The target is a DUF3077 domain-containing protein from an unclassified Pseudomonas.

Target sequence: MEGDDNVGEAKAVTAGELVIILGQYHSAIARLGSGIISLSGALKHSEDVDVKQAADEAWVKLNEFIDCMEGVADGLNALTQKKEA

Starting nanobody, numbered sequentially along the chain: QVQLVEYGGGSVQAGGYLRLSCVASGSSISGYSMGWYRQAPGKERELVASIRMTGRTKYADSVKGRFTISRDNAKNTVYLQMNSLKPEDTAVYYCAARKVFELLVGYWGQGTQVTVSS

Structure prediction before any mutation:
């Protein structure tokens, strides 16, 4: 019976279960970031100065985003490095 | 696919220095977070230093101020300058590559031995 998966004594979450959920969020956000990187790359060579400036500003934000996503990956890997009995 | 080969390992006296190189082939490292890990006998592999595709670096507390990681994407190479070496730095050092947005290291080098004598 599947009734206990989300109810009752489900107060504690294992590190493995948390990694799975957070990994899915990481993947979804990474896909969005990849799309924005592609758009920024396409727009950096615009002849329109305002468009080019917006692309440059997006690149600054994308670097910060990449750093955050790398930090999430580091944290998820640290959770999976715990000894498994 | 990326192949990683480490160079520059060896034996030195405490207080000495070494410079490790990791030369990549198969793909550009420009889209990868690169790192140096080490593993001493009987111990778990540990991150020593990493450098993201953005250039941001991170160091283990035990090596801060002594080790410097750098990357040269044009040469497809990552470096680890190790100064003020201590006997506890003795380990096999591994180069690692994780593609941007991947969760796990995708590629490892074969490792190079670093031995620091008292």
């Amino acid at each position: 019976m599947e009734g206990d998966d989300n109810v009752g004594e489900a107060k504690a979450v294992t590190a493995g279960e948390l990694v799975i959920i957070l990994g899915q969020y990481h993947s979804a956000i990474a896909r969005l970031g990849s799309g924005i990187i592609s758009l920024s790359g396409a727009l950096k060579h615009s002849e329109d100065v305002d468009v080019k400036q917006a692309a440059d500003e997006a690149w600054v934000k994308l670097n910060e985003f990449i750093d955050c996503m790398e930090g999430v990956a580091d944290g998820l890997n640290a959770l999976t490095q715990k000894k498994e009995a | 696919q990326v192949q990683l080969v480490e160079y520059g390992g060896g034996s030195v006296q405490a207080g000495g220095y070494l410079r490790l190189s990791c030369v990549a082939s198969g793909s550009s490292i420009s889209g990868y977070s690169m790192g140096w890990y080490r593993q001493a006998p009987g111990k778990e592999r540990e991150l020593v230093a990493s450098i993201r595709m953005t250039g941001r670096t991170k160091y283990a507390d035990s090596v801060k101020g002594r080790f410097t990681i750098s990357r040269d994407n044009a040469k497809n190479t990552v470096y680890l300058q190790m100064n003020s070496l201590k006997p506890e730095d003795t380990a096999v050092y591994y180069c690692a590559a994780r593609k941007v947005f991947e969760l796990l290291v995708g590629y490892w080098g074969q490792g190079t031995q670093v031995t620091v004598s008292s």

All structures and binding outcomes here are computed predictions, untested by experiment.

## Step 1: Four polar contacts

The changes are S33T, R52L, R56K and R98L. In CDR1, Ser33 hydrogen-bonds to target Glu70. Arg52 and Arg56 in CDR2 form salt bridges with target Asp67, while Arg52 and CDR3's Arg98 pair with target Asp74.

This set is predicted to underperform the starting design. No reliable binding pose emerges, perhaps because two leucines leave the acidic patch short of polar partners.

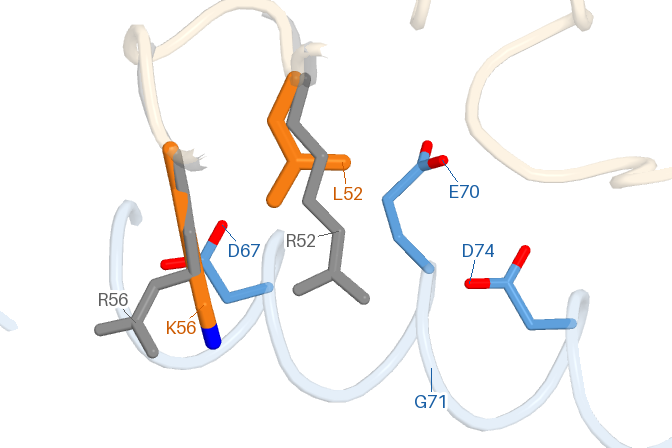
R52L and R56K laid onto the earlier pose near target Asp67, Glu70 and Asp74, with old side chains gray, new ones orange and target residues blue. Dashes in these pictures mark polar contacts in a single prediction; the text goes by what most predictions agree on, which may be fewer bonds.

## Step 2: Across the three loops

Next come G31I, R52S, V100I and L104G. Gly31 has no steady contact, Arg52 bridges the two aspartates, Val100 rests against target Ile66, and Leu104 grazes target Asn77.

The predicted call: binding is down. The model cannot place this variant reliably. Serine may lack arginine's reach, though any of the four changes could contribute.

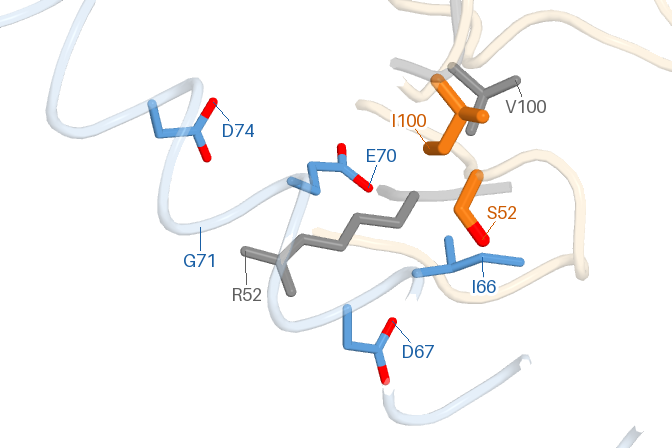
R52S and V100I beside target Ile66, Asp67, Glu70 and Asp74.

## Step 3: Position 100

V100T alters only the CDR3 valine lying against target Ile66.

This variant is predicted to bind more weakly than the best design so far. Its pose is uncertain. Threonine keeps valine's shape but trades a methyl for a hydroxyl, which may suit that nonpolar contact less well.

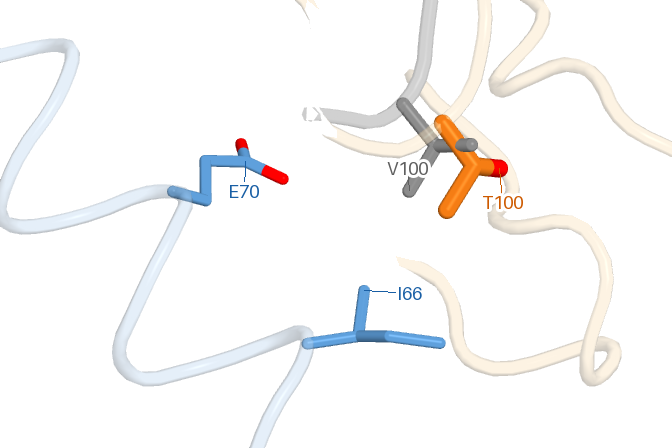
V100T beside target Ile66 and Glu70.

## Step 4: Position 101

F101W replaces the CDR3 phenylalanine nestled among target Ala30, Gly33, Ser34, Ile37, Phe65, Ile66 and Met69.

The change is predicted to underperform the best design so far. No dependable pose results; tryptophan's double ring may be too bulky for this largely hydrophobic pocket.

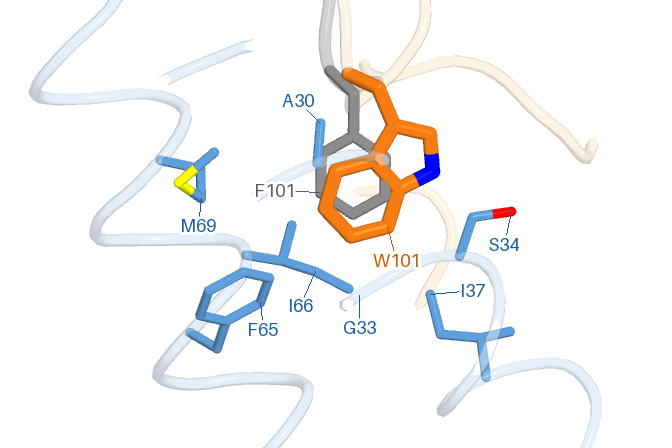
F101W among target Ala30, Ile37, Phe65 and Met69.

## Step 5: CDR2 and CDR3 together

This step combines R52I, M53W, R98V and F101W. Both arginines pair with target Asp74, Met53 touches target Ile66, and Phe101 fills the pocket.

The computed call is that binding falls. The placement is unresolved, plausibly because F101W, already unfavorable alone, comes with the removal of two charged side chains.

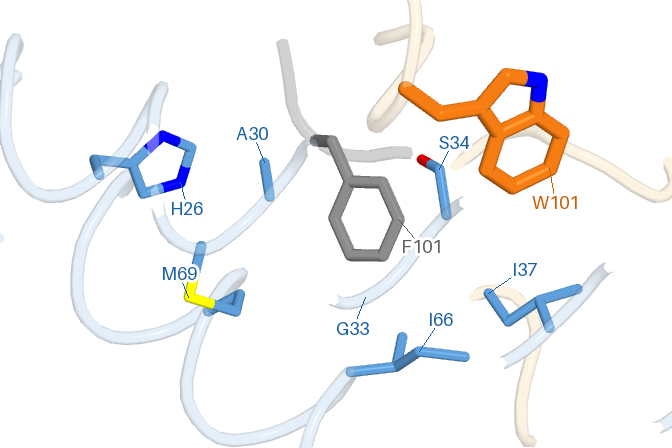
F101W laid onto the earlier pose near target Ala30, Ile37, Ile66 and Met69.

## Step 6: Position 56 and the CDR3 tip

The changes are R56D, K99Y, V100N and F101Y. Arg56 pairs with target Asp67, Lys99 has no lasting contact, and Val100 and Phe101 both touch target Ile66.

Binding is expected to be weaker than in the best design so far. With no trustworthy pose, one can only suspect repulsion between the new aspartate and target Asp67, or extra polarity around the pocket.

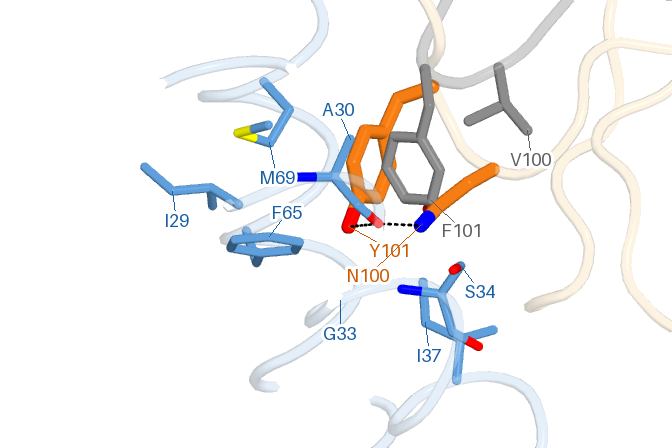
F101Y and V100N near target Ala30, Ile37, Phe65 and Met69.

## Step 7: Position 58 and CDR3

Here K58R, R98Q, V100L and E102D arrive together. Lys58 and Glu102 only brush target Asp74 and Ala73, respectively, and Val100 meets target Ile66. Arg98 holds both Asp74 and the backbone of target Glu70.

The set ranks below the best design so far in prediction. Its docking is uncertain. Neutral glutamine cannot make Arg98's salt bridge, which is one possible cause.

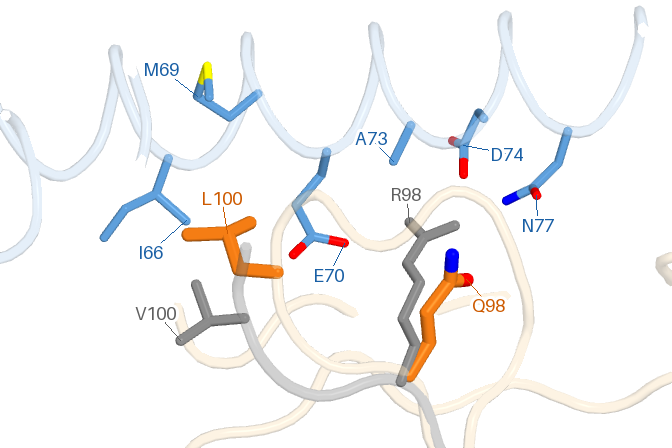
R98Q and V100L laid onto the earlier pose near target Ile66, Glu70 and Asp74.

## Step 8: Both ends of the site

This variant carries R52K, R56N, V100E and L103V. The arginines grip target Asp67, and Val100 touches target Ile66. Leu103 lies against target His26, Ala73 and Leu76, with a backbone hydrogen bond to Asn77.

The call is for reduced predicted binding. No clear pose appears; adding negative charge and removing positive charge probably suits this acidic surface poorly.

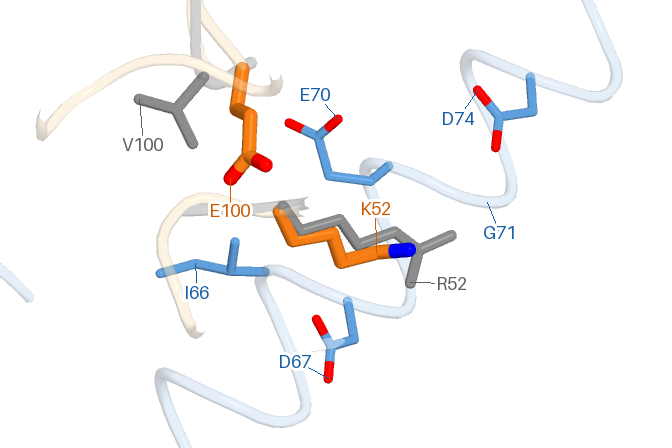
R52K and V100E laid onto the earlier pose near target Ile66, Asp67, Glu70 and Asp74.

## Step 9: Position 101 again

F101M swaps the ring in the target's pocket for a flexible hydrophobic chain.

The variant is expected to bind less well than the best design so far. Its pose is unsettled, suggesting that hydrophobicity alone is insufficient and shape matters too.

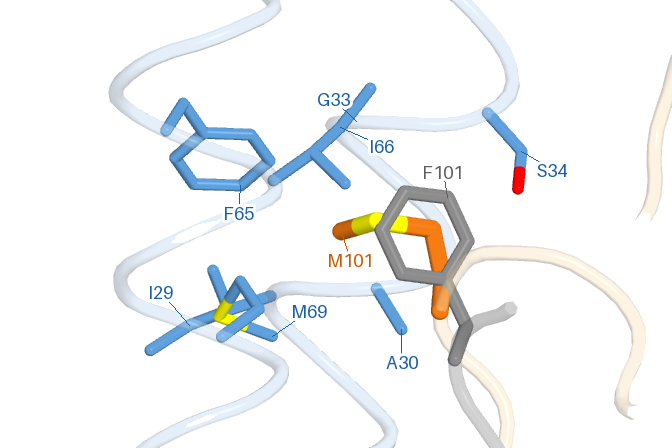
F101M among target Ala30, Phe65, Ile66 and Met69.

## Step 10: Four small residues

The changes are S33R, T54S, V100A and G106D. Ser33 bonds to target Glu70, Thr54 bonds to target Asp67, and both Thr54 and Val100 touch target Ile66. Gly106 makes no consistent contact.

This set is predicted to trail the best design so far, still the starting nanobody. The model finds no convincing pose. Trimming two side chains beside Ile66 may cost packing, but neither change is isolated.

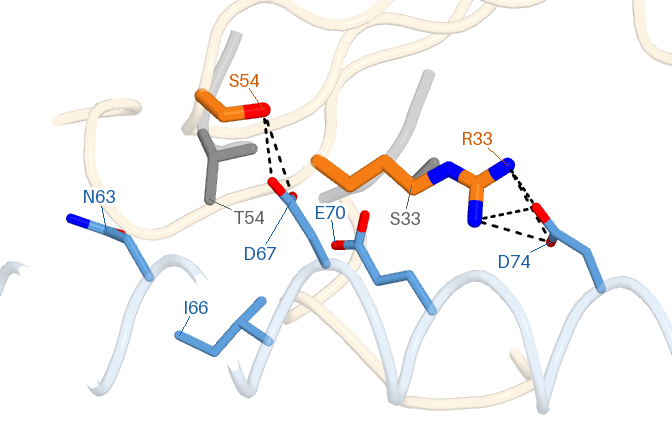
T54S and S33R near target Ile66, Asp67, Glu70 and Asp74.

## Step 11: Position 52

R52Y replaces the arginine that lies along target Asp67 and Glu70 and forms salt bridges with Asp67 and Asp74.

The predicted call: binding is up, and the change is kept. Tyr52 lies across target Asp67, Glu70, Gly71 and Asp74, hydrogen-bonding to the last. Binder Leu47 and Ser50 also reach Asp74, and Arg98 meets target Ala73, while Met53 leaves Ile66. A broad ring with a polar tip apparently serves this helix better than arginine's charge.

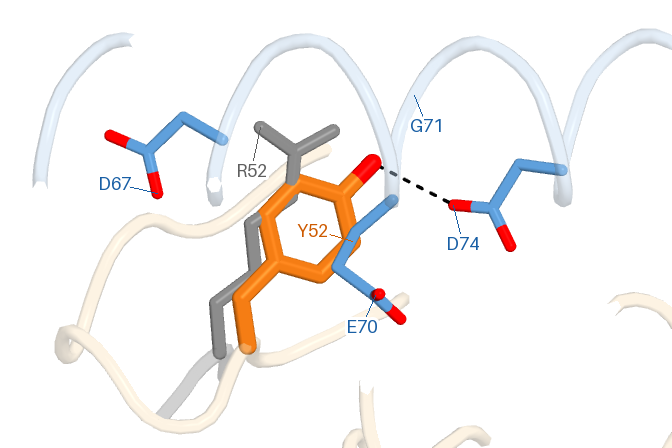
R52Y beside target Asp67, Glu70, Gly71 and Asp74.

## Step 12: Position 50

S50P removes the CDR2 serine that now hydrogen-bonds to target Asp74.

This variant is predicted to bind more strongly than the best design so far, and it carries forward. Pro50 only skims Asp74, so the contacts do not explain the gain. Proline may instead constrain the backbone helpfully.

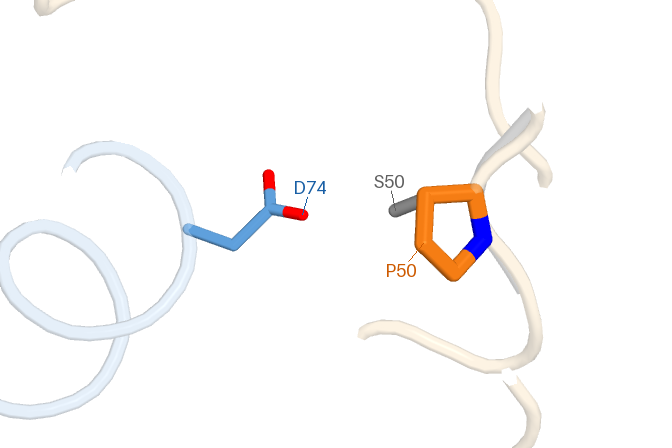
S50P beside target Asp74.

## Step 13: All three loops

This step combines S33R, K58H, V100T and F101L. Ser33 bonds to target Glu70, Lys58 grazes target Gly71, and Val100 now rests on Glu70. Phe101 occupies the pocket, its backbone bonded to Glu70.

The set is predicted to outperform the best design so far, and all four changes stay. Arg33 forms a salt bridge with target Asp74, His58 has no steady contact, and Thr100 brushes Ile66 and Glu70. Leu101 keeps the backbone bond and touches only Phe65 and Met69. Tyr52 stops packing against Asp74, and Arg98 leaves Ala73.

The new salt bridge may help, but no change can be credited separately. S33R appeared in a losing set and V100T lost alone, so context seems to matter.

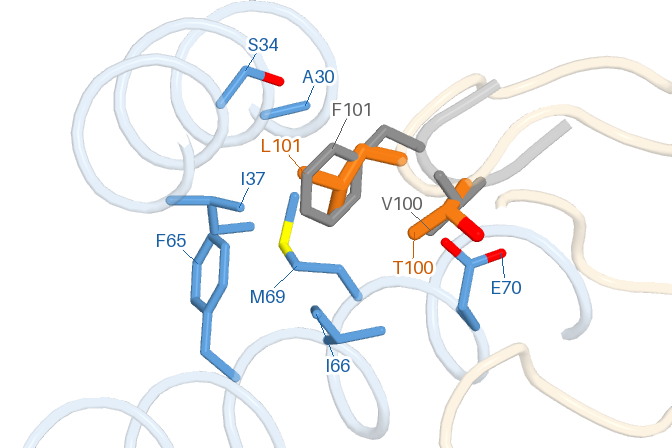
F101L and V100T near target Phe65, Ile66, Met69 and Glu70.

## Step 14: Position 50 revisited

P50S restores serine where proline lightly touches target Asp74.

The call is a large drop in predicted binding. Ser50 makes no steady contact. Leu47 loses Asp74, and Tyr52 and Arg98 lose their bonds to the target backbone. New contacts form, including Arg33 with target Glu70 and Met53 with target Trp59. This rearrangement suggests that proline helps hold its neighbors in position.

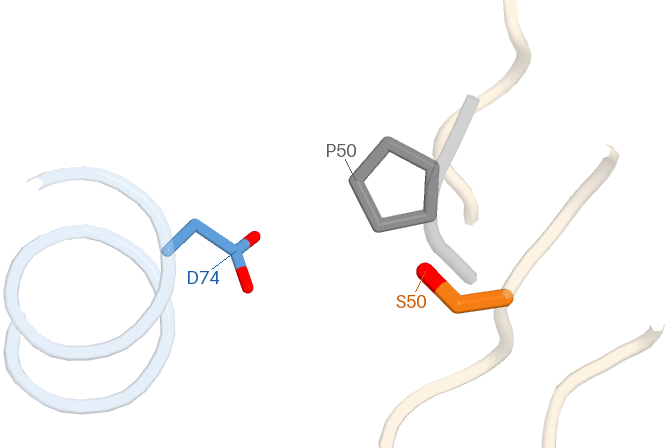
P50S beside target Asp74.

## Step 15: Asparagine at 52

Y52N replaces the ring that covers target Asp67 and Glu70 and hydrogen-bonds to Asp74 and the Gly71 backbone.

The variant is expected to bind far more weakly than the best design so far. Asn52 only grazes target Ile66, Asp67 and Glu70, and Thr54 loses Ile66 and Asp67. Arg33 gains target Glu70, and binder Glu44 meets target Lys82. Asparagine is probably too short to reproduce tyrosine's contacts.

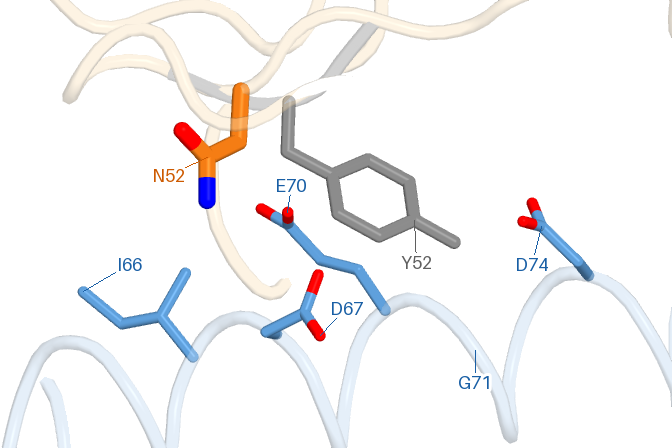
Y52N near target Ile66, Asp67, Glu70 and Asp74.

## Step 16: Leucine at 52

Y52L puts a nonpolar side chain in place of the same tyrosine, with its packing and bonds to target Gly71 and Asp74.

The change is predicted to fall far below the best design so far. Leu52 still lies against Asp67 and Glu70 but makes neither hydrogen bond, so packing alone appears insufficient.

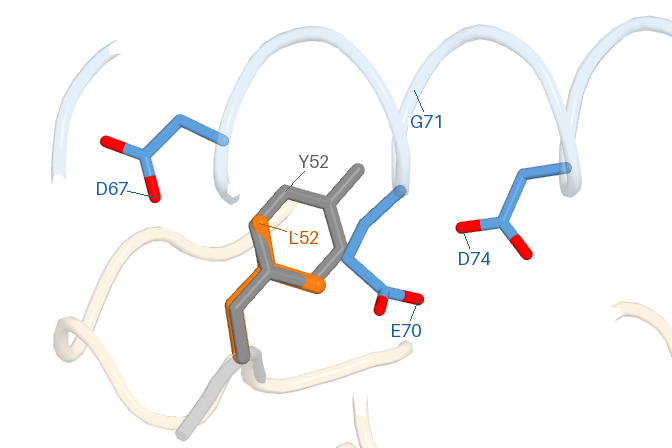
Y52L beside target Asp67, Glu70, Gly71 and Asp74.

## What the predictions favor

The best design overall comes from step 13 and carries S33R, S50P, R52Y, K58H, V100T and F101L. It has a confidently modelled interface and is predicted to bind far better than the start.

Final sequence: QVQLVEYGGGSVQAGGYLRLSCVASGSSISGYRMGWYRQAPGKERELVAPIYMTGRTHYADSVKGRFTISRDNAKNTVYLQMNSLKPEDTAVYYCAARKTLELLVGYWGQGTQVTVSS

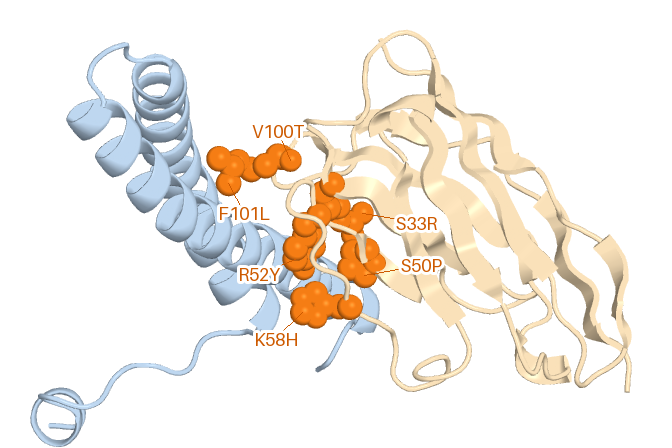
The final complex, with the target pale blue, the binder pale orange and the changed side chains as orange spheres.

The predictions favor a binder that addresses the target's acidic stretch of Asp67, Glu70 and Asp74. Arginines at binder positions 33, 56 and 98 supply salt bridges, and Thr54 adds a hydrogen bond, although none is tested alone. The clearest preferences are tyrosine at 52, combining packing with hydrogen bonding, and proline at 50.

Nonpolar contacts complete the interface: Leu101 against target Phe65 and Met69, Leu103 against His26 and Ala73, and Met53 against Ile66. The backbones of Leu101 and Leu103 bond to target Glu70 and Asn77, respectively.

The predictions discourage asparagine or leucine at 52, serine at 50 and, in the starting background, tryptophan or methionine at 101. More tentatively, they argue against removing Arg98 or adding acidic side chains near the target's own.